Sequence changes in an antibody Fv against the ascorbate-specific PTS system EIIA component

The target, the ascorbate-specific PTS system EIIA component from Coriobacteriia, presents an antibody with a mixed surface. Leucines, a proline and a phenylalanine offer greasy contacts, while a cluster of glutamates carries negative charge and a nearby lysine carries positive charge. A binder must cover the greasy part without leaving the charged groups unpaired, and must place each kind of side chain where its partner lies. The protein belongs to a bacterial sugar-uptake system. All structures and all changes in binding described here were computed with a structure prediction model; nothing was measured in the laboratory.

Target sequence (possibly one domain of the protein): MLKDLLTTDLVSIGAHAEDWREAVRVAGGLLERAGKCDSSYTDAMIASVEKFGPYMVLEEGIAMPHAQSDGNVSEPGICVVTLAEPVKFGHEEFDPVRVLIGICAPDPKAHLAALSELSVIFECEDVVDRLCACKSAEEVLATIEALL

Starting antibody, heavy and light variable domains: VH: DVQLQESGPSLVKPSQTLSLTCSVTGDSIGDRDWSWIRKFPGNRLEYMGFVYFFGAATYNPSLKSRISITRDTSKNQYYLDLNSVTTEDTATYYCANLWKDYWGQGTLVTVSA VL: DIVLTQSPATLSVTPGNSVSLSCRASQSVSRNLHWYQQKSHESPRLLIKYATTLESGIPSRFSGSGSGTDFTLSINSVETEDFGMYFCQQLTVLGATFGGGTKLEIK

Structure prediction before any mutation:
Amino acid sequence: MLKDLLTTDLVSIGAHAEDWREAVRVAGGLLERAGKCDSSYTDAMIASVEKFGPYMVLEEGIAMPHAQSDGNVSEPGICVVTLAEPVKFGHEEFDPVRVLIGICAPDPKAHLAALSELSVIFECEDVVDRLCACKSAEEVLATIEALL
Amino acid sequence: DVQLQESGPSLVKPSQTLSLTCSVTGDSIGDRDWSWIRKFPGNRLEYMGFVYFFGAATYNPSLKSRISITRDTSKNQYYLDLNSVTTEDTATYYCANLWKDYWGQGTLVTVSA
Amino acid sequence: DIVLTQSPATLSVTPGNSVSLSCRASQSVSRNLHWYQQKSHESPRLLIKYATTLESGIPSRFSGSGSGTDFTLSINSVETEDFGMYFCQQLTVLGATFGGGTKLEIK
């Protein structure tokens, strides 16, 4: 369940990033420090954007970085980053990004399950504003839980 | 340029499995999400499912018990299997990438005794 | 389950006149609503993405508007090449839904 995967150590509020690569590394860093994946998974998320374009920018202001695992993810993980300043990912319609929700999973089924649970939050039109207003990781967790 | 080509039988008997192949050139299927769409004789379009770049698939709930979408990245192909077909499954079947607006030309499959 | 309802089912028009096609979603889809054209014996072709953005290579007589649940495709000064089926489509990371279609035909 999503609420079991997202803990306060997986939240970063007001993060600084000069560009989308740095923003993705902030999200990947949370997952890495929590022991969910290694840095090669973060590299894969960046490589996917370079190859596919900003595929993970799925709603206005939100990016959901995720990649295929290749032995580099040990546990399912979800992280939330709110950015101090908006960052452009190059998406025609949904830039700039203010929130990242990073996903890792050790297998395709777990990957789809995480993606499916998170997609519900996109039904809330003010989710970006609500998340960016949070002052603590606990408020982020409560906000996400209320939307599910 | 990316090209998609459907192949498979044009006639399938009721209760059998409909199996189609999409062959892709100009792109690597392991890098993108790919779908199957069908058009019924009354010109209604139906999304059937996706196979994701990470290997999982999702399906239209109305088809979930009968459908499987798989891929073989070494052949650059992805596949549709639709089990237990009836005459209501008669349609033109398209492979597609809906994010990039890539479509095959479509293949008509008739389900008839 | 999201349902996209298109109206009218058939729209007869004389070339040179303008038309509007409606798509209504059963719940909000934000701007994740796209418009396709399908002519006889052709594959679908994307016209409008994200409710309002004209796809490259599509004539400027096509335009889209709306967000949330109510969406419109407008064609100014219909040309003979525009006759065919028009579909709205919701596309998300989890899949797609098509509307029932509007047939645009010569009056």

Residues are numbered sequentially along each chain, not by an antibody scheme. In the starting model, the heavy chain covered the target's Leu112 and Leu115 with Tyr52, Phe54 and neighbouring residues, while Phe53 sat among Tyr55, His66, Ala67 and Gln68. Heavy Asp31 paired with Lys51. The light chain faced the glutamates through Arg31, Asn32 and Lys49, and placed Val93 and Leu94 against the helix carrying Leu115, Ser116 and Ser119. Each mutant below was built on the best design so far and compared with it.

The first mutant carried the change heavy Asp31Trp, in CDR-H1. Asp31 had formed a salt bridge with target Lys51 and packed against Phe52. The mutant ranked far lower, and the starting design remained the best. No reliable placement of the new tryptophan was obtained, so its contacts cannot be described. A likely reason is the loss of the negative charge that had paired with the lysine.

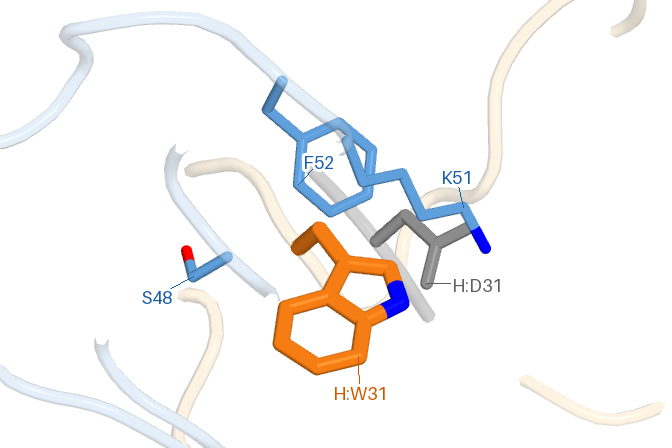
Heavy Asp31Trp near target Ser48, Lys51 and Phe52, with the old side chain in gray, the new one in orange and the target's residues in blue. Here and below, any dashes link polar atoms that lie close in one sampled model; the description keeps to bonds found in a majority of the models.

In CDR-L3, the change light Leu94Gly was made. The leucine had packed against target Ser116 and Ser119. The mutant was predicted to bind more weakly and was set aside. Glycine kept only a slight contact with Ser119, and light Arg31 lost a hydrogen bond to the backbone of Glu93. The loss of side-chain bulk probably contributed.

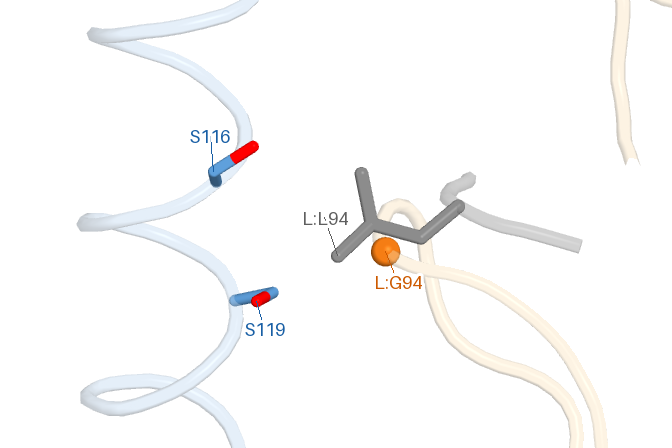
Light Leu94Gly near target Ser116 and Ser119.

The neighbouring residue was altered next, by light Val93Ile. Val93 had packed against target Leu58 and Leu115. The predicted effect was positive, and the mutant became the best design so far. Isoleucine touched the same two leucines, while the hydrogen bond from light Arg31 to the backbone of Glu93 was again absent. That bond therefore disappeared in both a weaker and a stronger predicted binder, and says little by itself. The slightly larger greasy side chain may fill the space between the leucines better, although the list of contacts does not show this directly.

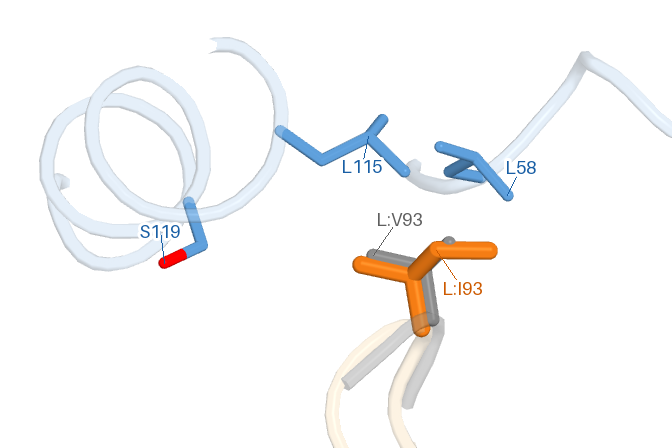
Light Val93Ile near target Leu58, Leu115 and Ser119.

Heavy Tyr52Asn, in CDR-H2, replaced an aromatic residue that packed against target Leu112. This mutant ranked lower, so Tyr52 was kept. Asparagine made only marginal contact with Leu112 and Leu115, and the packing of heavy Phe54 on both leucines was lost, as was that of light Tyr50 on His91. A small polar side chain is presumably a poor substitute for an aromatic ring against leucine.

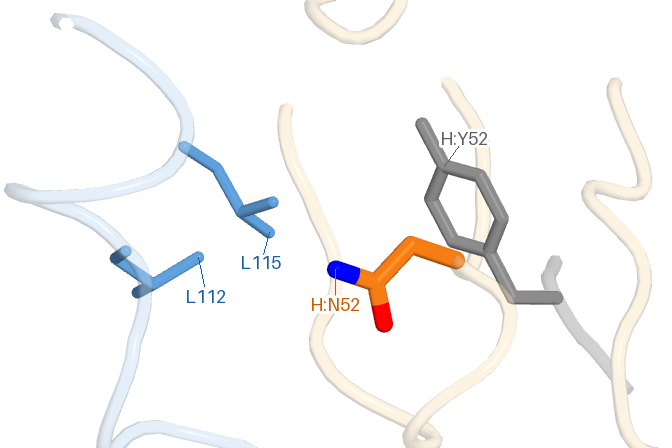
Heavy Tyr52Asn near target Leu112 and Leu115.

Heavy Asp31 was then revisited with the change Asp31Ser. The aspartate still held its salt bridge with target Lys51 and its packing on Phe52. The serine mutant was predicted to bind far more weakly, and aspartate stayed. Serine continued to pack against Phe52 but had no salt bridge with Lys51. Because the contact with Phe52 survived, the missing charge is the more likely cause.

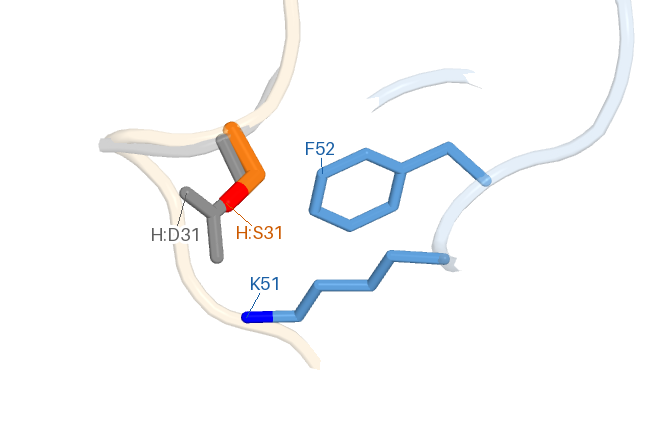
Heavy Asp31Ser near target Lys51 and Phe52.

In CDR-L2, light Thr53Arg replaced a threonine that had formed a hydrogen bond with target Glu93. The mutant ranked higher and was carried forward as the best design so far. Arginine formed salt bridges with both Glu92 and Glu93, packed against Glu92 and made a hydrogen bond to its backbone. A positive charge facing two glutamates is a plausible source of the predicted gain. Small contacts also appeared elsewhere, including a hydrogen bond between light Tyr50 and target His91.

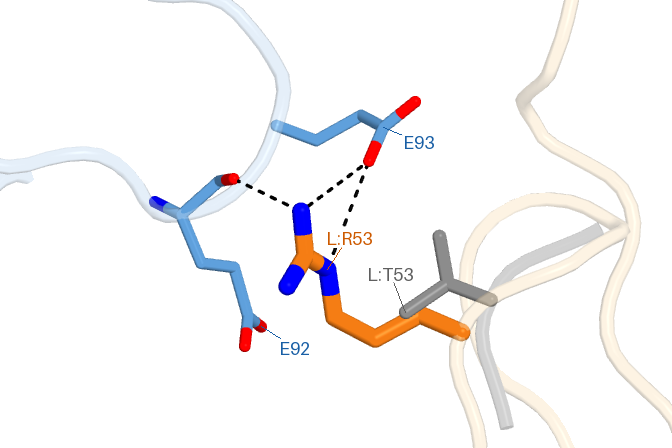
Light Thr53Arg near target Glu92 and Glu93.

The change heavy Phe54Trp enlarged an aromatic residue in CDR-H2. Phe54 had packed against target Gln68, Pro108, His111, Leu112 and Leu115. The predicted effect was negative, and phenylalanine was retained. Tryptophan gained a contact with His66 but lost the one with Leu112; at a distance, the salt bridge between light Arg53 and Glu92 also went. The larger ring system may fit this crowded spot less well.

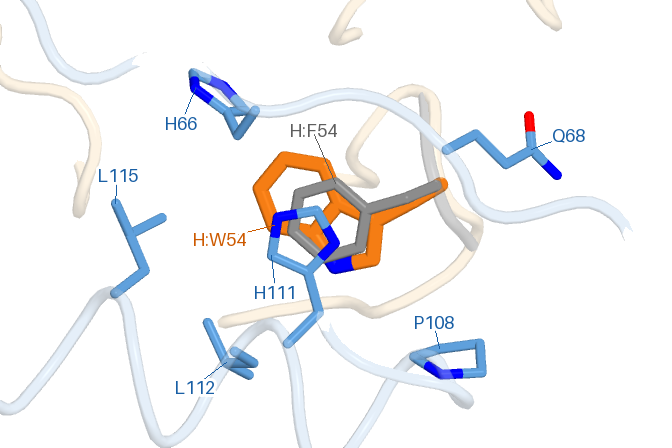
Heavy Phe54Trp near target His66, Gln68, Pro108, His111, Leu112 and Leu115.

Light Ser30Arg was introduced in CDR-L1, where the serine had made only slight contact with target Glu59. The mutant was predicted to bind more tightly and became the best design so far. Arginine formed a salt bridge with Glu59, packed against Glu59 and Glu125, and made a hydrogen bond to the backbone of Phe122. Some minor contacts were lost elsewhere, among them the hydrogen bond between light Tyr50 and His91. The new charge pairing with Glu59 probably outweighed them.

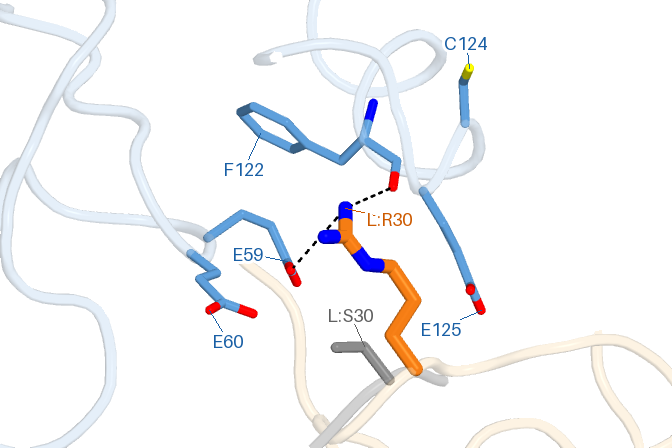
Light Ser30Arg near target Glu59, Glu60, Phe122, Cys124 and Glu125.

Light Thr52Lys changed a CDR-L2 residue that had no steady contact with the target. The mutant ranked about level with the best design so far, which was left as it was. Lysine made no steady contact either, so its positive charge apparently found no partner, despite the glutamates contacted by the adjacent Arg53.

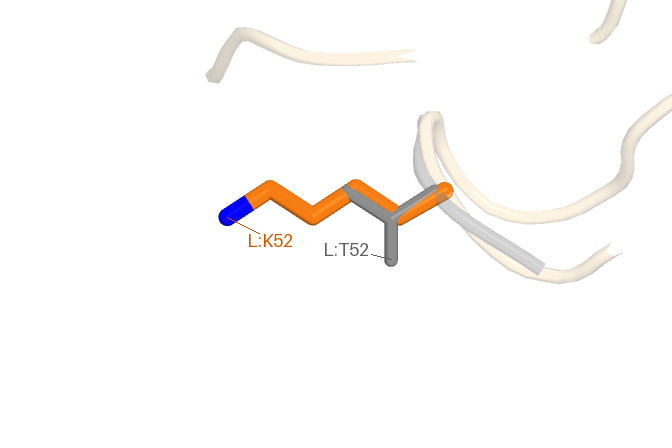
Light Thr52Lys, with no target residue close enough to be drawn.

In CDR-H3, heavy Asp101Ser likewise altered a residue without steady target contact. Predicted binding was essentially unchanged, and Asp101 was kept. Serine also stayed clear of the target, which fits the neutral result.

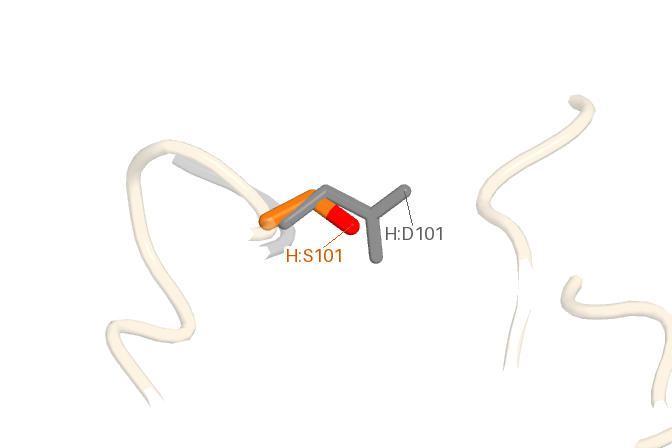
Heavy Asp101Ser, with no target residue close enough to be drawn.

Heavy Asp31Arg reversed the charge at the position that paired with target Lys51 and packed on Phe52. The mutant ranked far lower and was not adopted. Arginine packed against both target residues, yet its positive charge lay close to that of Lys51. Repulsion between like charges, together with the lost salt bridge, would account for the predicted penalty.

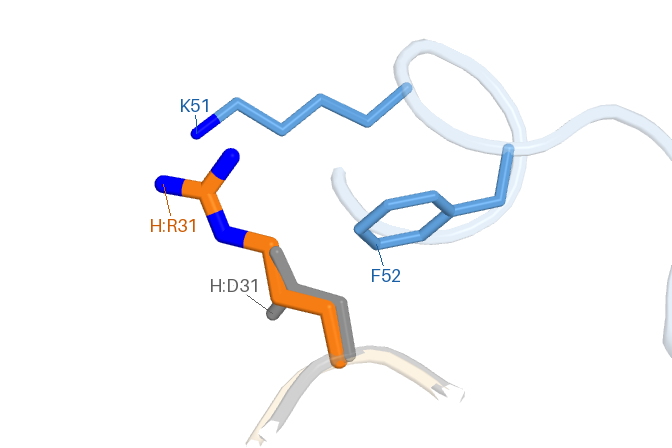
Heavy Asp31Arg near target Lys51 and Phe52.

Light Arg53Tyr tested an aromatic residue in place of the arginine now present in CDR-L2. Arg53 had a salt bridge with target Glu93, and packed against Glu92 with a hydrogen bond to its backbone. The tyrosine mutant was predicted to bind more weakly, and arginine remained. Tyrosine packed against both glutamates and made a hydrogen bond to Glu93, but it carries no positive charge to balance them, which is the probable shortcoming.

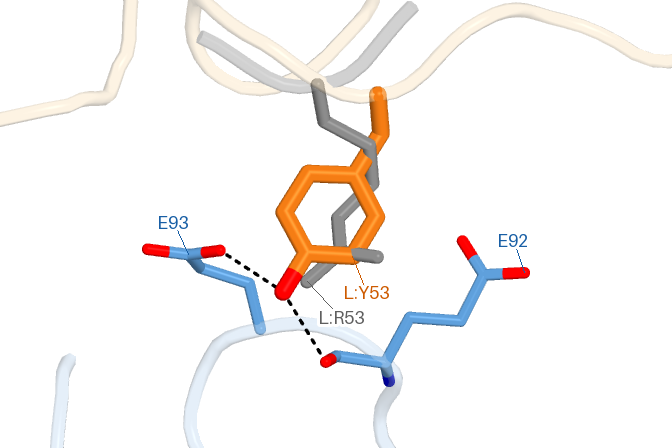
Light Arg53Tyr near target Glu92 and Glu93.

A similar question was put to CDR-L1 by light Arg30Phe. The arginine had its salt bridge with target Glu59, packing on Glu59 and Glu125, and a hydrogen bond to the backbone of Phe122. The predicted effect was negative, leaving Arg30 in place. Phenylalanine packed against Glu123 and Glu125 but could not pair with their charges or with Glu59. Light Leu94 gained a contact with Leu115, evidently without making up the difference.

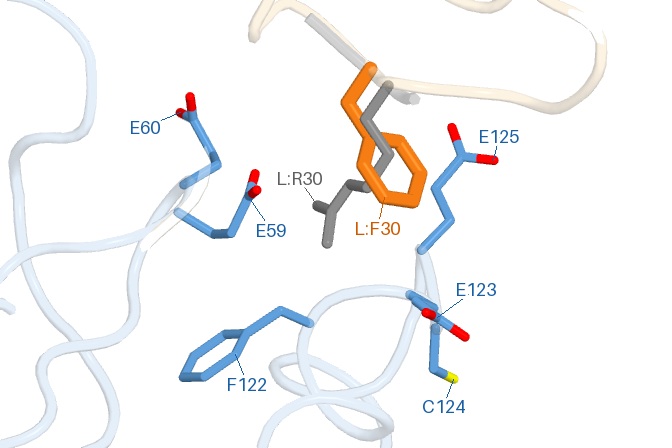
Light Arg30Phe near target Glu59, Glu60, Phe122, Glu123, Cys124 and Glu125.

The next mutant, light Arg31Trp, altered the adjacent arginine, which bridged target Glu60 and Glu93. It ranked far lower, so Arg31 was retained. Tryptophan only grazed Glu59 and Glu60, and contacts made by light Arg30, Tyr50 and Arg53 were also reduced. Removing a positive charge shared between two glutamates is the simplest explanation.

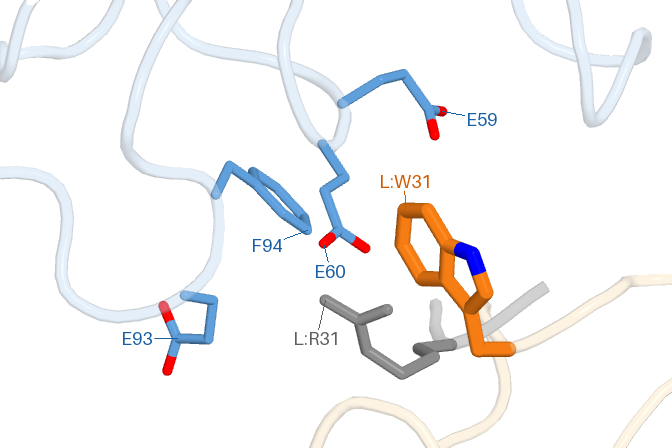
Light Arg31Trp near target Glu59, Glu60, Glu93 and Phe94.

Heavy Phe53Ser replaced the CDR-H2 aromatic residue that packed among target Tyr55, His66, Ala67 and Gln68. The mutant was predicted to bind more weakly, and Phe53 stayed. Serine made only faint contact with the same four residues. The modelled antibody also shifted on the target, exchanging several heavy-chain contacts for others, so the result cannot be assigned to one lost contact. Loss of the large aromatic surface is nevertheless a likely contributor.

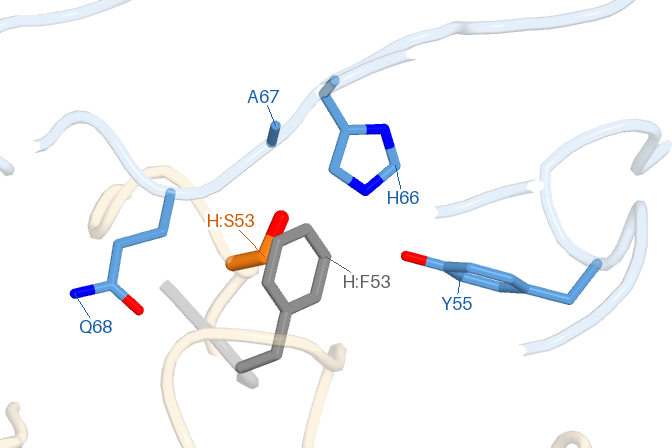
Heavy Phe53Ser near target Tyr55, His66, Ala67 and Gln68.

Also in CDR-H2, heavy Ala57Ile enlarged a residue that made only slight contact with target Leu112. The mutant ranked about the same, and alanine was kept. Isoleucine touched Leu112 no more than alanine had, so the added greasy surface seems to have gone unused.

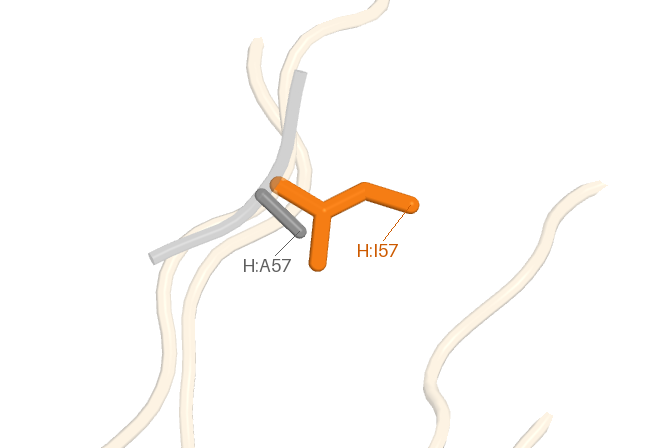
Heavy Ala57Ile, with no target residue close enough to be drawn.

Heavy Gly30Asn added a polar side chain in CDR-H1, where glycine had barely reached target Gln68. No appreciable change in binding was predicted, and glycine was retained. Asparagine came no closer to Gln68, consistent with a position at the edge of the interface.

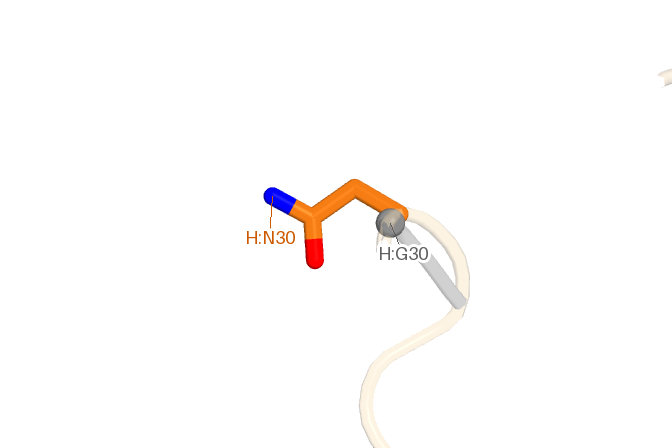
Heavy Gly30Asn, with no target residue close enough to be drawn.

The best design overall therefore combined three light-chain changes, Val93Ile, Thr53Arg and Ser30Arg, with the original heavy chain. It ranked far higher than the starting design, and its interface was modelled with confidence.

Final antibody, heavy and light variable domains: VH: DVQLQESGPSLVKPSQTLSLTCSVTGDSIGDRDWSWIRKFPGNRLEYMGFVYFFGAATYNPSLKSRISITRDTSKNQYYLDLNSVTTEDTATYYCANLWKDYWGQGTLVTVSA VL: DIVLTQSPATLSVTPGNSVSLSCRASQSVRRNLHWYQQKSHESPRLLIKYATRLESGIPSRFSGSGSGTDFTLSINSVETEDFGMYFCQQLTILGATFGGGTKLEIK

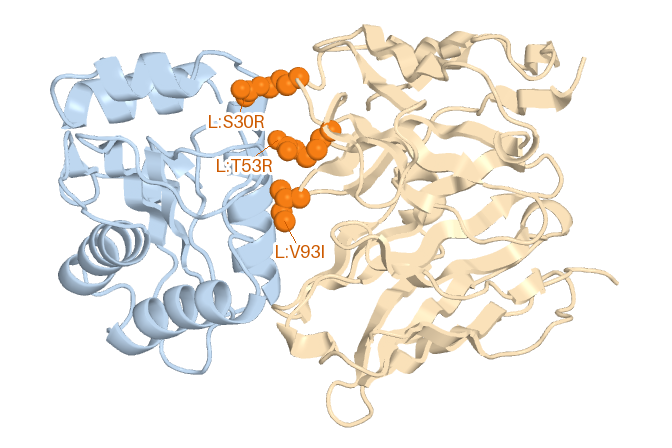
The whole final complex, with the target in pale blue, the binder in pale orange and the side chains that differ from the start as orange spheres.

Taken together, the predictions favor a binder that matches this target's charges and keeps its greasy contacts. Heavy position 31 calls for a negative charge opposite Lys51: tryptophan, serine and arginine all ranked far lower than aspartate, and packing on Phe52 did not rescue the latter two. Light positions 30, 31 and 53 favor arginine facing Glu59, Glu60, Glu92 and Glu93. At these positions, aromatic replacements ranked lower even where they still touched the glutamates. Positive charge is useful only within reach of a partner, as the neutral result for lysine at light position 52 suggests.

Against Leu112, Leu115 and their neighbours, the predictions favor tyrosine at heavy position 52 and phenylalanine at 54, where a larger aromatic ring was no improvement. Phenylalanine is also favored at heavy position 53, although the shift in the serine model leaves the exact reason uncertain. Light position 93 favors isoleucine over valine, and light position 94 leucine over glycine; other side chains were not tried there. Losses to avoid are the charge at heavy position 31 and the bulk at the greasy positions. Changes at heavy positions 30, 57 and 101, which had little or no contact with the target, offered no predicted benefit in the forms tested.